The starting design is a nanobody modelled against a helix-turn-helix domain-containing protein, where it lies across a largely helical surface.

Target sequence: MEISIVTKEDLKQLEKELLEEIKHLLENSTPIQKQWLRSSEVRKLLNISSGTLQTLRINGTLTYSKIGGSLFYSYKDIQKLLEQVTSH

Starting nanobody: QVQLVETGGGSVQAGDSLTLSCAASERLFGLINLGWYRQVPGKEREPVAALIIVKDTINYADSVEGRFTISRDNAKNTMYLRMSSLKPEDTAVYYCAAVLLSSSGRIDDYWGQGTQVTVSS

This is the structural model for those sequences.
Amino acid sequence: MEISIVTKEDLKQLEKELLEEIKHLLENSTPIQKQWLRSSEVRKLLNISSGTLQTLRINGTLTYSKIGGSLFYSYKDIQKLLEQVTSH
Amino acid sequence: QVQLVETGGGSVQAGDSLTLSCAASERLFGLINLGWYRQVPGKEREPVAALIIVKDTINYADSVEGRFTISRDNAKNTMYLRMSSLKPEDTAVYYCAAVLLSSSGRIDDYWGQGTQVTVSS
Repeated sequence: MEISIVTKEDLKQLEKELLEEIKHLLENSTPIQKQWLRSSEVRKLLNISSGTLQTLRINGTLTYSKIGGSLFYSYKDIQKLLEQVTSH
Repeated sequence: QVQLVETGGGSVQAGDSLTLSCAASERLFGLINLGWYRQVPGKEREPVAALIIVKDTINYADSVEGRFTISRDNAKNTMYLRMSSLKPEDTAVYYCAAVLLSSSGRIDDYWGQGTQVTVSS
């Protein structure tokens, strides 16, 4: 009869390896930090009116934050729209 | 030119259901967003529900979440807003709007004329 045994040390090693791989995946997923853009930068990049920017803001197409009375927009959402514009 | 026409508004009692329709005059190409908004006289127009096509998500205003459902029938070029458990504070003019990317690369929004919804207590 042959018995295969997993030791506590084997489990700790597996845990360490899994945690390292998870860290690596997270670092590859998160090295790109969200950049925030001001309204004027967004209008220039997308070549849109302030009215259209307001529509995109209030309908949730562009994620925004209000900081110090100013509106900032998520670069990731802008990038999605730019990809649409450039592919046409 | 794209035209949007809202229908289905009317007067109902609190707790009732009502479904609004938004018909587009032609097939919508370059669709970025399709949504419903509402406005009470003297107040700012506010978002109600939106199909965010470029993100493949649906947004609802906190005040209507769980009560309203936005949907779309592409074959009919029509968007719907099913409103249930209506409250007097839902009384407003409801507008549909579409945000499109044109063949020239411009992003523009198009709005309907609005339909009145009145909810009596």

All structures and binding effects described here are predicted by computation, and none has been measured in a laboratory. Residues are numbered sequentially along each chain, not by an antibody scheme.

In CDR1, the binder's Ile32 rests on target Leu81, and Asn33 hydrogen-bonds to target Asn59 and Thr61. CDR2 lays Ile52 over the target's Gly60–Thr61 loop and Val54 against its Leu81 and Gln84, while Lys55 forms a salt bridge with target Asp77. From CDR3, Val99 meets target Leu56, Leu101 and Ile107 flank target Val85, and Asp109 hydrogen-bonds to target Thr52 and Thr55. The framework contributes Tyr37 and Pro47, both against target Ile58.

Each mutant is built from the best design so far, the incumbent, and compared with it.

## Mutant 1: V54P+D109T

V54P+D109T is predicted to weaken binding, and no reliable pose emerges. Proline constrains the backbone where the binder's Val54 touches target Leu81 and Gln84. Threonine removes the carboxylate that accepts hydrogen bonds from target Thr52 and Thr55. Either could be responsible, and the starting design remains the incumbent.

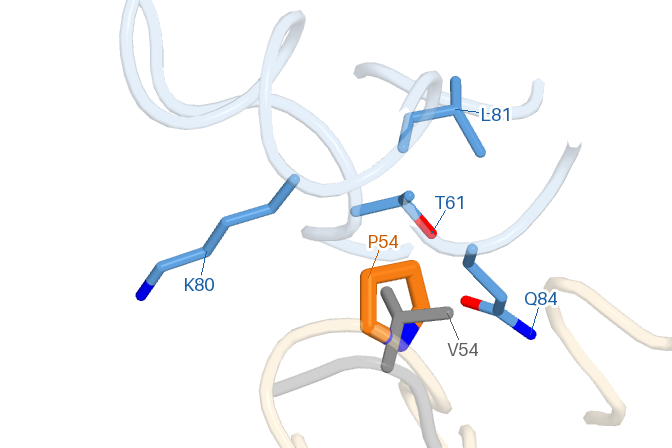
V54P near target Leu81 and Gln84, with the old side chain gray, the new one orange and target residues blue. Throughout, dashed lines are the polar contacts of just the one model drawn; the discussion ignores those that don't recur across predictions.

## Mutant 2: N33Q+I107N

N33Q+I107N is expected to hurt, leaving the binder's placement uncertain. Glutamine keeps the amide of Asn33 but extends it, perhaps beyond its target partners Asn59 and Thr61. Asparagine puts a polar group where Ile107 covers the target's nonpolar Ile48 and Val85. Neither edit is kept.

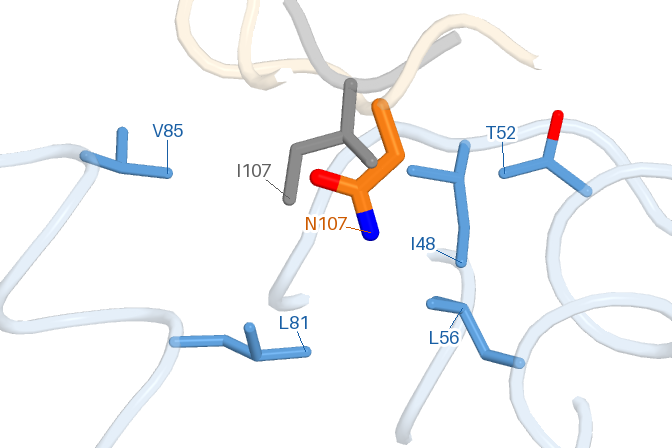
I107N near target Ile48 and Val85, with the mutant laid onto the earlier pose.

## Mutant 3: L101W+D109E

L101W+D109E is predicted to strengthen binding greatly. Leu101 lay against target Gln84, Val85 and His88; tryptophan trades His88 for Leu81 and adds a hydrogen bond to Gln84. Its broad ring and polar NH plausibly suit this partly greasy, partly polar helix face. Glu109 keeps the aspartate's bonds to target Thr52 and Thr55.

Elsewhere, the backbones of binder Leu31 and target Asn59 gain hydrogen bonds, to target Gln84 and binder Asn33 respectively, while binder Tyr37 loses its bond to that Asn59. The credit cannot be divided, and both edits enter the new incumbent.

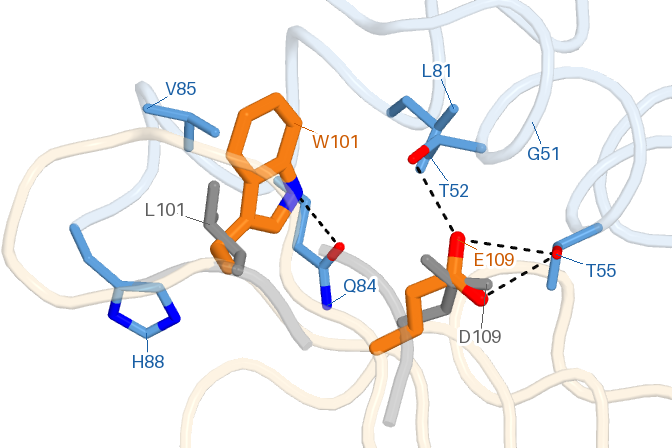
L101W and D109E with target Thr52, Thr55, Leu81, Gln84, Val85 and His88.

## Mutant 4: G30N+I32T

The prediction for G30N+I32T is strongly deleterious, with no dependable pose. The binder's Gly30 only grazes target Gln84, but Ile32 sits against target Thr61 and Leu81. Smaller, polar threonine may cover that patch poorly, although replacing glycine could also alter the loop. The incumbent stands.

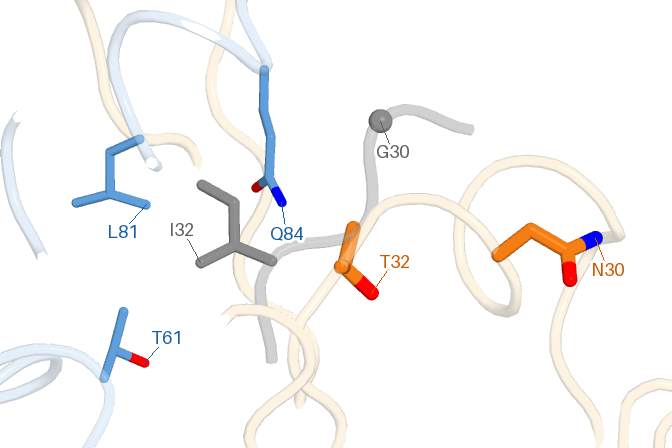
I32T and G30N beside target Thr61, Leu81 and Gln84.

## Mutant 5: L31Q+E109Y

L31Q+E109Y is expected to hurt badly and is set aside. The binder's Leu31 bonds to target Gln84 through its backbone, which glutamine could also do. Tyrosine, however, replaces the carboxylate serving target Thr52 and Thr55 with a bulky ring. That seems the likelier problem, but there is no trustworthy pose to check.

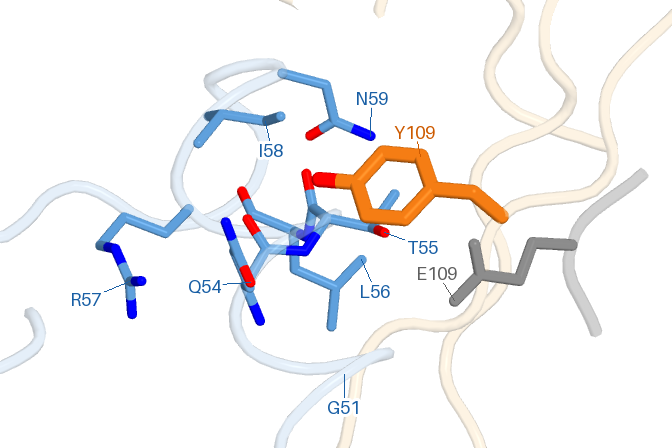
E109Y near target Gly51 and Thr55, with the mutant laid onto the earlier pose.

## Mutant 6: V54L+I107L

With V54L+I107L, binding is predicted to weaken sharply. Leu54 touches the same target residues as valine did, Lys80, Leu81 and Gln84, while Leu107 keeps target Ile48 and adds Leu56. The contacts do not explain the result. Both edits remove β-branching, which might affect loop shape, and neither is adopted.

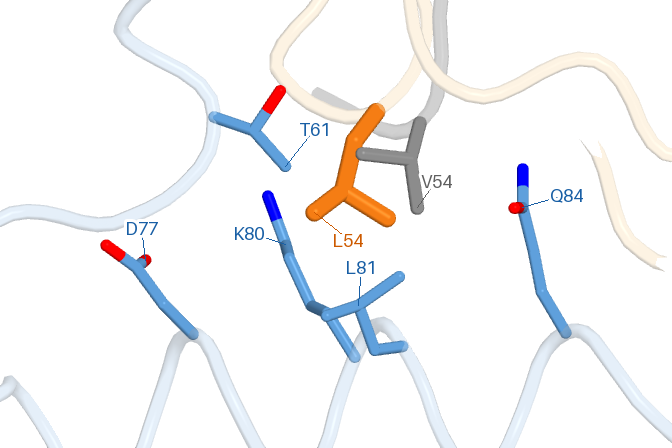
V54L among target Lys80, Leu81 and Gln84.

## Mutant 7: K55Y+W101M

K55Y+W101M is predicted to be highly deleterious, and the complex cannot be modelled with confidence. Tyrosine cannot reproduce the salt bridge from binder Lys55 to target Asp77. Methionine stays hydrophobic but lacks the ring and NH that Trp101 presents to target Leu81, Val85 and Gln84. The incumbent is unchanged.

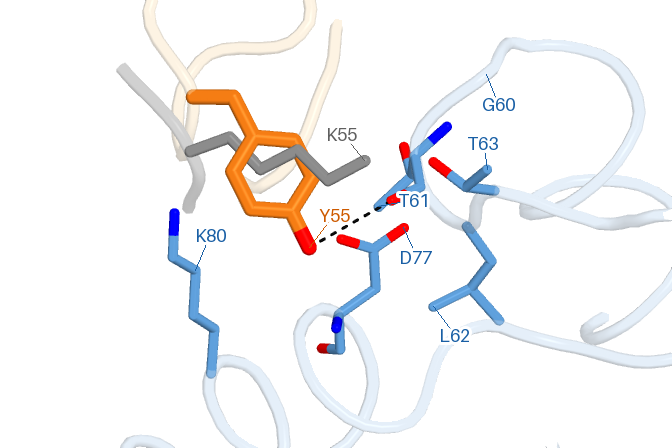
K55Y near target Gly60, Thr61, Thr63 and Asp77.

## Mutant 8: I32Q+V54L

I32Q+V54L is expected to hurt severely, with no convincing placement of the binder. Glutamine brings a polar amide to the spot where Ile32 covers target Leu81. Leucine at binder position 54 has already appeared in one unfavorable pair, so glutamine cannot take the blame alone. Both are dropped.

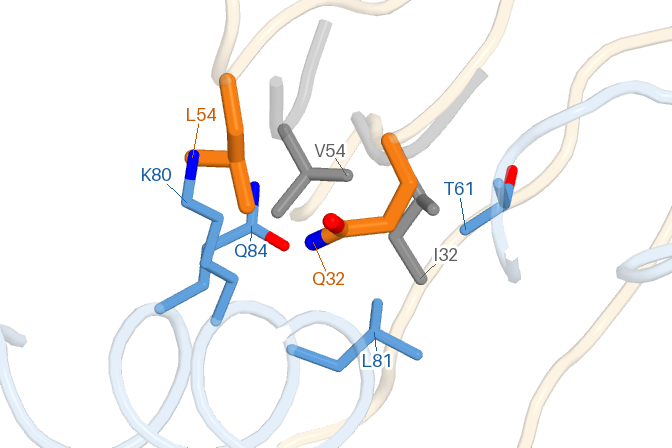
V54L and I32Q near target Thr61, Leu81 and Gln84, with the mutant laid onto the earlier pose.

## Mutant 9: N33K+V99S

For N33K+V99S, the predicted weakening is large, and the binder adopts a different pose. Asn33 had bonded to target Asn59 and Thr61; Lys33 merely brushes the target's tail, Thr86 to His88. Ser99 loses the valine's light contact with target Thr55, Leu56 and Asn59. The shift suggests that Asn33 may help position the binder, and the incumbent stays.

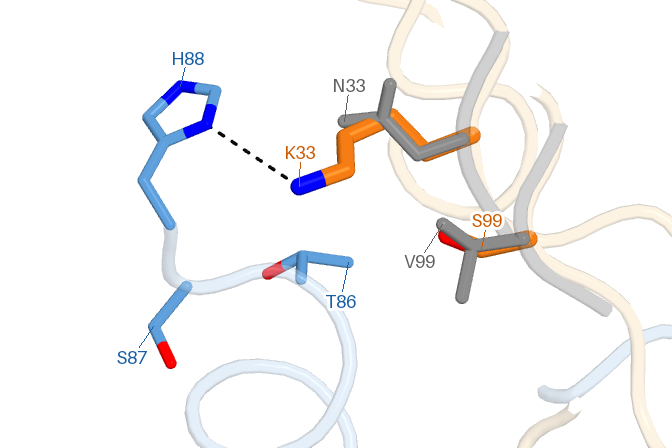
N33K and V99S with target Thr86, Ser87 and His88, the old binder laid onto the new pose.

## Mutant 10: I52L+K55E

I52L+K55E is predicted to weaken binding substantially and yields no reliable pose. Leucine reshapes the side chain lying on target Gly60. Glutamate is the more drastic change, placing a negative charge where Lys55 pairs with target Asp77 and donates hydrogen bonds to the Gly60–Thr63 loop. Repulsion is a plausible cause, and neither edit survives.

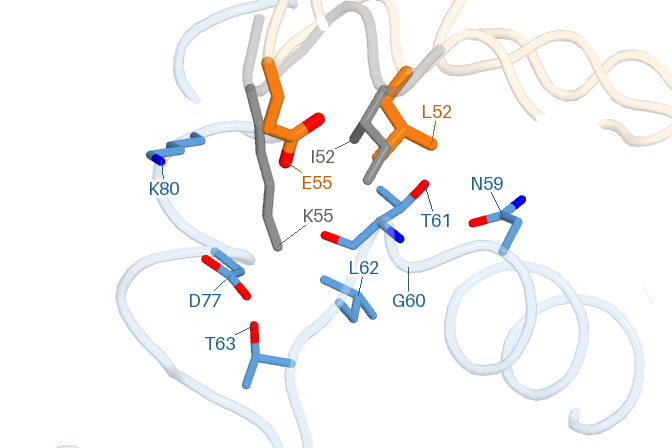
K55E and I52L near target Gly60, Thr61, Thr63 and Asp77.

## Mutant 11: W101R+E109D

W101R+E109D is predicted to be deleterious. Arg101 still touches target Val85 and bonds to the backbone of Leu81, but loses the tryptophan's packing against Leu81 and Gln84 and its bond to Gln84. Asp109 retains both target threonines. The contacts therefore point toward the lost ring, without isolating it. Trp101 and Glu109 remain in the incumbent.

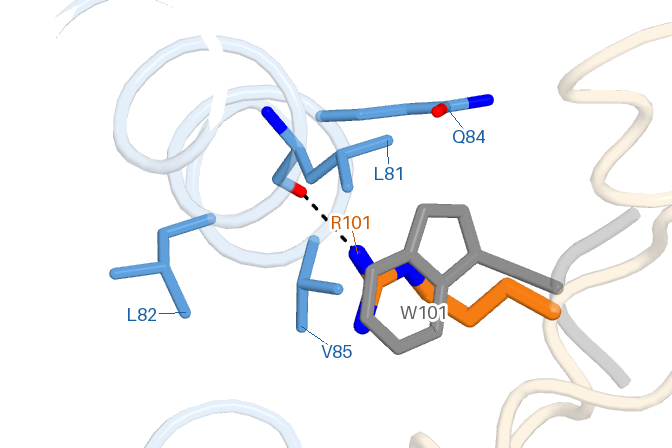
W101R against target Leu81, Gln84 and Val85.

## Mutant 12: N59T+V99L

N59T+V99L is expected to hurt considerably. The binder's own Asn59 only skims target Gly60, whereas threonine there bonds to the backbone of target Asn59. Leu99 presses more fully than valine on target Thr55 and Leu56. Yet binder Asn33 loses its packing against target Asn59 and its bond to that residue's backbone, and binder Ile32 leaves target Thr61. These losses may outweigh the local gains, and the pair is discarded.

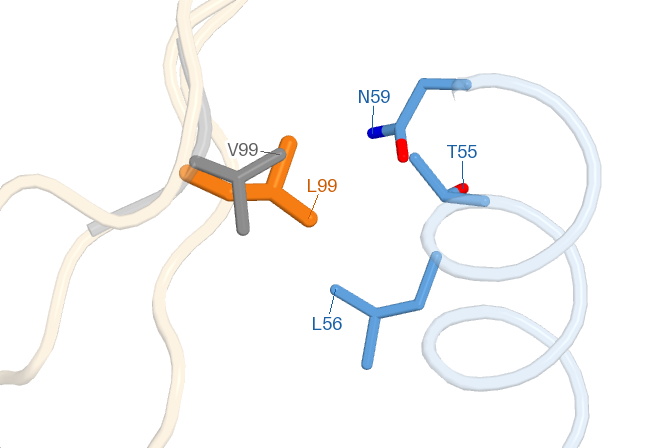
V99L beside target Thr55, Leu56 and Asn59.

## Mutant 13: G30L+L31I

G30L+L31I is expected to help. Where glycine hardly reached target Gln84, Leu30 supplies a side chain that lies against target His88. Ile31 preserves the backbone hydrogen bond to Gln84. Added nonpolar contact at the interface's edge is a reasonable explanation, though isoleucine may contribute too. This mutant becomes the incumbent.

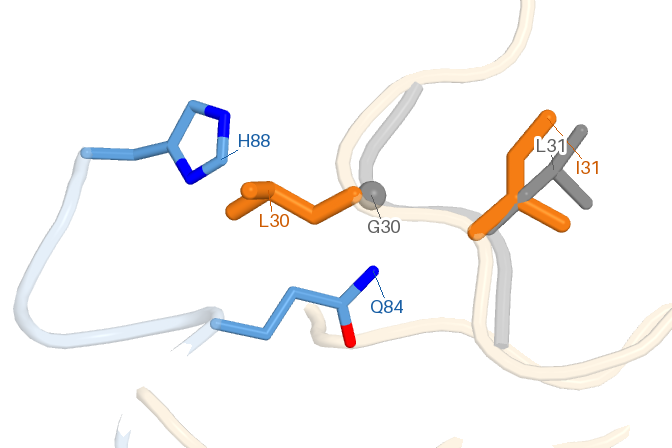
L31I and G30L with target Gln84 and His88.

## Mutant 14: L30Y+I32E

L30Y+I32E is predicted to weaken binding drastically, with no credible pose. Tyrosine enlarges the side chain next to target His88, and glutamate puts a charge where Ile32 meets target Thr61 and Leu81. Burying a carboxylate against leucine would be costly, which fits the earlier polar replacements at binder position 32. The incumbent holds.

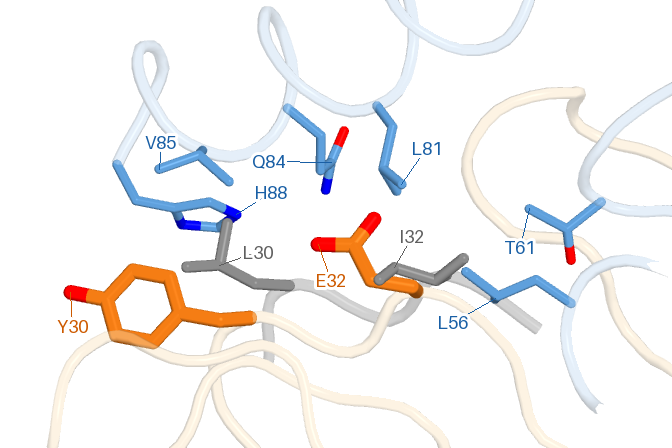
I32E and L30Y near target Thr61, Leu81, Val85 and His88.

## Mutant 15: V99I+L100V

V99I+L100V is predicted to be beneficial. Ile99 turns the valine's glancing contact into packing against target Thr55, and binder Leu30 now reaches target Val85 as well. Binder position 100 has no persistent target contact before or after, so any effect there is probably indirect. Isoleucine may fill space while keeping the valine's β-branched shape. Both edits pass into the new incumbent.

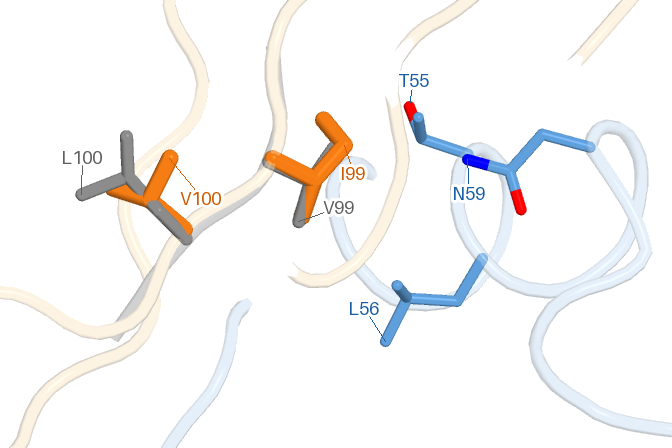
V99I and L100V with target Thr55, Leu56 and Asn59, the old binder laid onto the new pose.

## Mutant 16: I32G+R106S

I32G+R106S is expected to hurt greatly, and the pose becomes uncertain. Glycine removes the side chain covering target Leu81 and loosens CDR1, while serine replaces an arginine that scarcely meets target Asn47. The loss of binder Ile32 is the more likely cause, and the incumbent is retained.

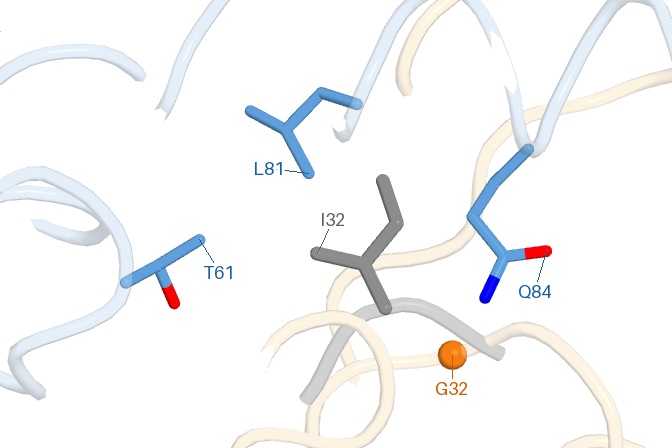
I32G near target Thr61, Leu81 and Gln84.

## Mutant 17: W101R+E109H

A large weakening is predicted for W101R+E109H. Arg101 matches the tryptophan's hydrogen bonds to target Gln84 and the Leu81 backbone, but not its packing on Leu81 and Val85. His109 still touches target Thr55 but bonds to neither threonine, and binder Leu30 exchanges target His88 for Thr86. Both edited sites give up interactions, and the incumbent remains.

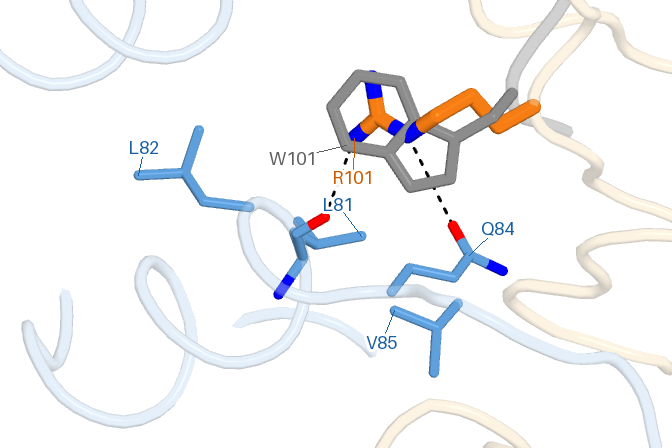
W101R beside target Leu81, Leu82, Gln84 and Val85.

## Mutant 18: F29Y+I99Y

F29Y+I99Y is predicted to be markedly deleterious. Binder position 29 makes no steady target contact with either ring. Tyr99 adds target Thr52 to the isoleucine's contact with Thr55, but binder Leu30 leaves target Val85, and Asn33 loses its packing and backbone bond with target Asn59. As with Leu99, the side chain may be nudging the binder out of register. Neither edit is kept.

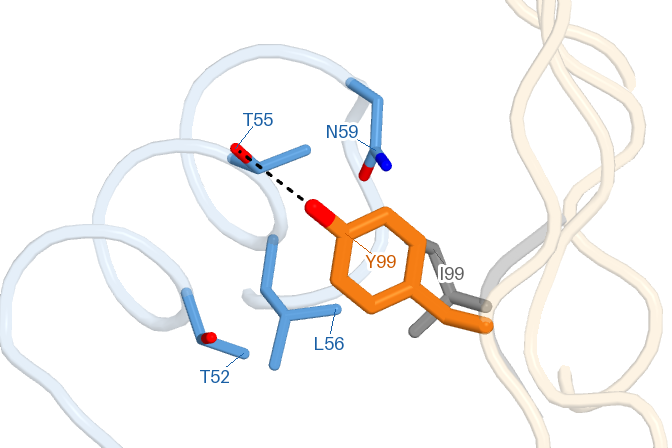
I99Y among target Thr52, Thr55, Leu56 and Asn59.

## What the target wants

The best design overall is mutant 15, which carries G30L+L31I+V99I+L100V+L101W+D109E and is predicted to bind far more strongly than the starting design, with a confidently modelled interface.

Final nanobody: QVQLVETGGGSVQAGDSLTLSCAASERLFLIINLGWYRQVPGKEREPVAALIIVKDTINYADSVEGRFTISRDNAKNTMYLRMSSLKPEDTAVYYCAAIVWSSSGRIDEYWGQGTQVTVSS

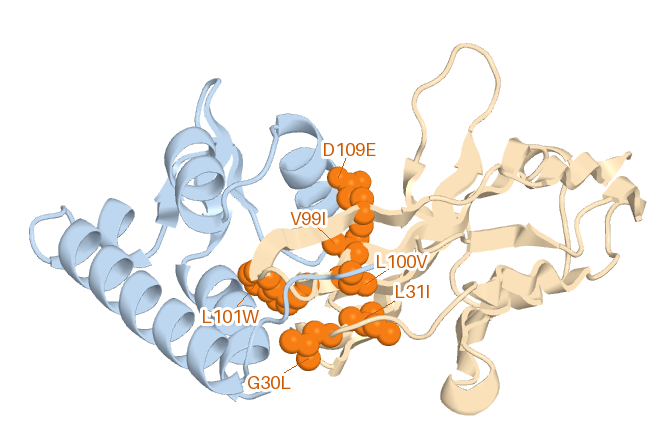
The final complex, with the target pale blue, the binder pale orange and side chains that differ from the start as orange spheres.

Because every mutant carries paired edits, preferences at single positions are inferences. The predictions favor hydrophobic cover over the target's Leu81–His88 stretch: binder Ile32 and Val54 on Leu81, Leu30 on Val85 and His88, and Trp101, which combines broad packing with hydrogen bonds. Binder Ile107 covers target Ile48, and the untested framework residues Tyr37 and Pro47 cover target Ile58.

Around this, they favor closely matched polar groups on the binder: the short amide of Asn33 for target Asn59 and Thr61, the positive charge of Lys55 for target Asp77, and a carboxylate at 109, glutamate in the best design, for target Thr52 and Thr55. At binder position 99, a compact β-branched side chain appears to fit best.

The binder changes to avoid, on these predictions, are polar residues or glycine at 32, longer side chains at 33, leucine or proline at 54, loss of the charge at 55 or 109, and arginine or methionine in place of Trp101. An added contact offers little promise when, as with leucine or tyrosine at 99, it comes with a looser hold by Asn33 on the target's Asn59.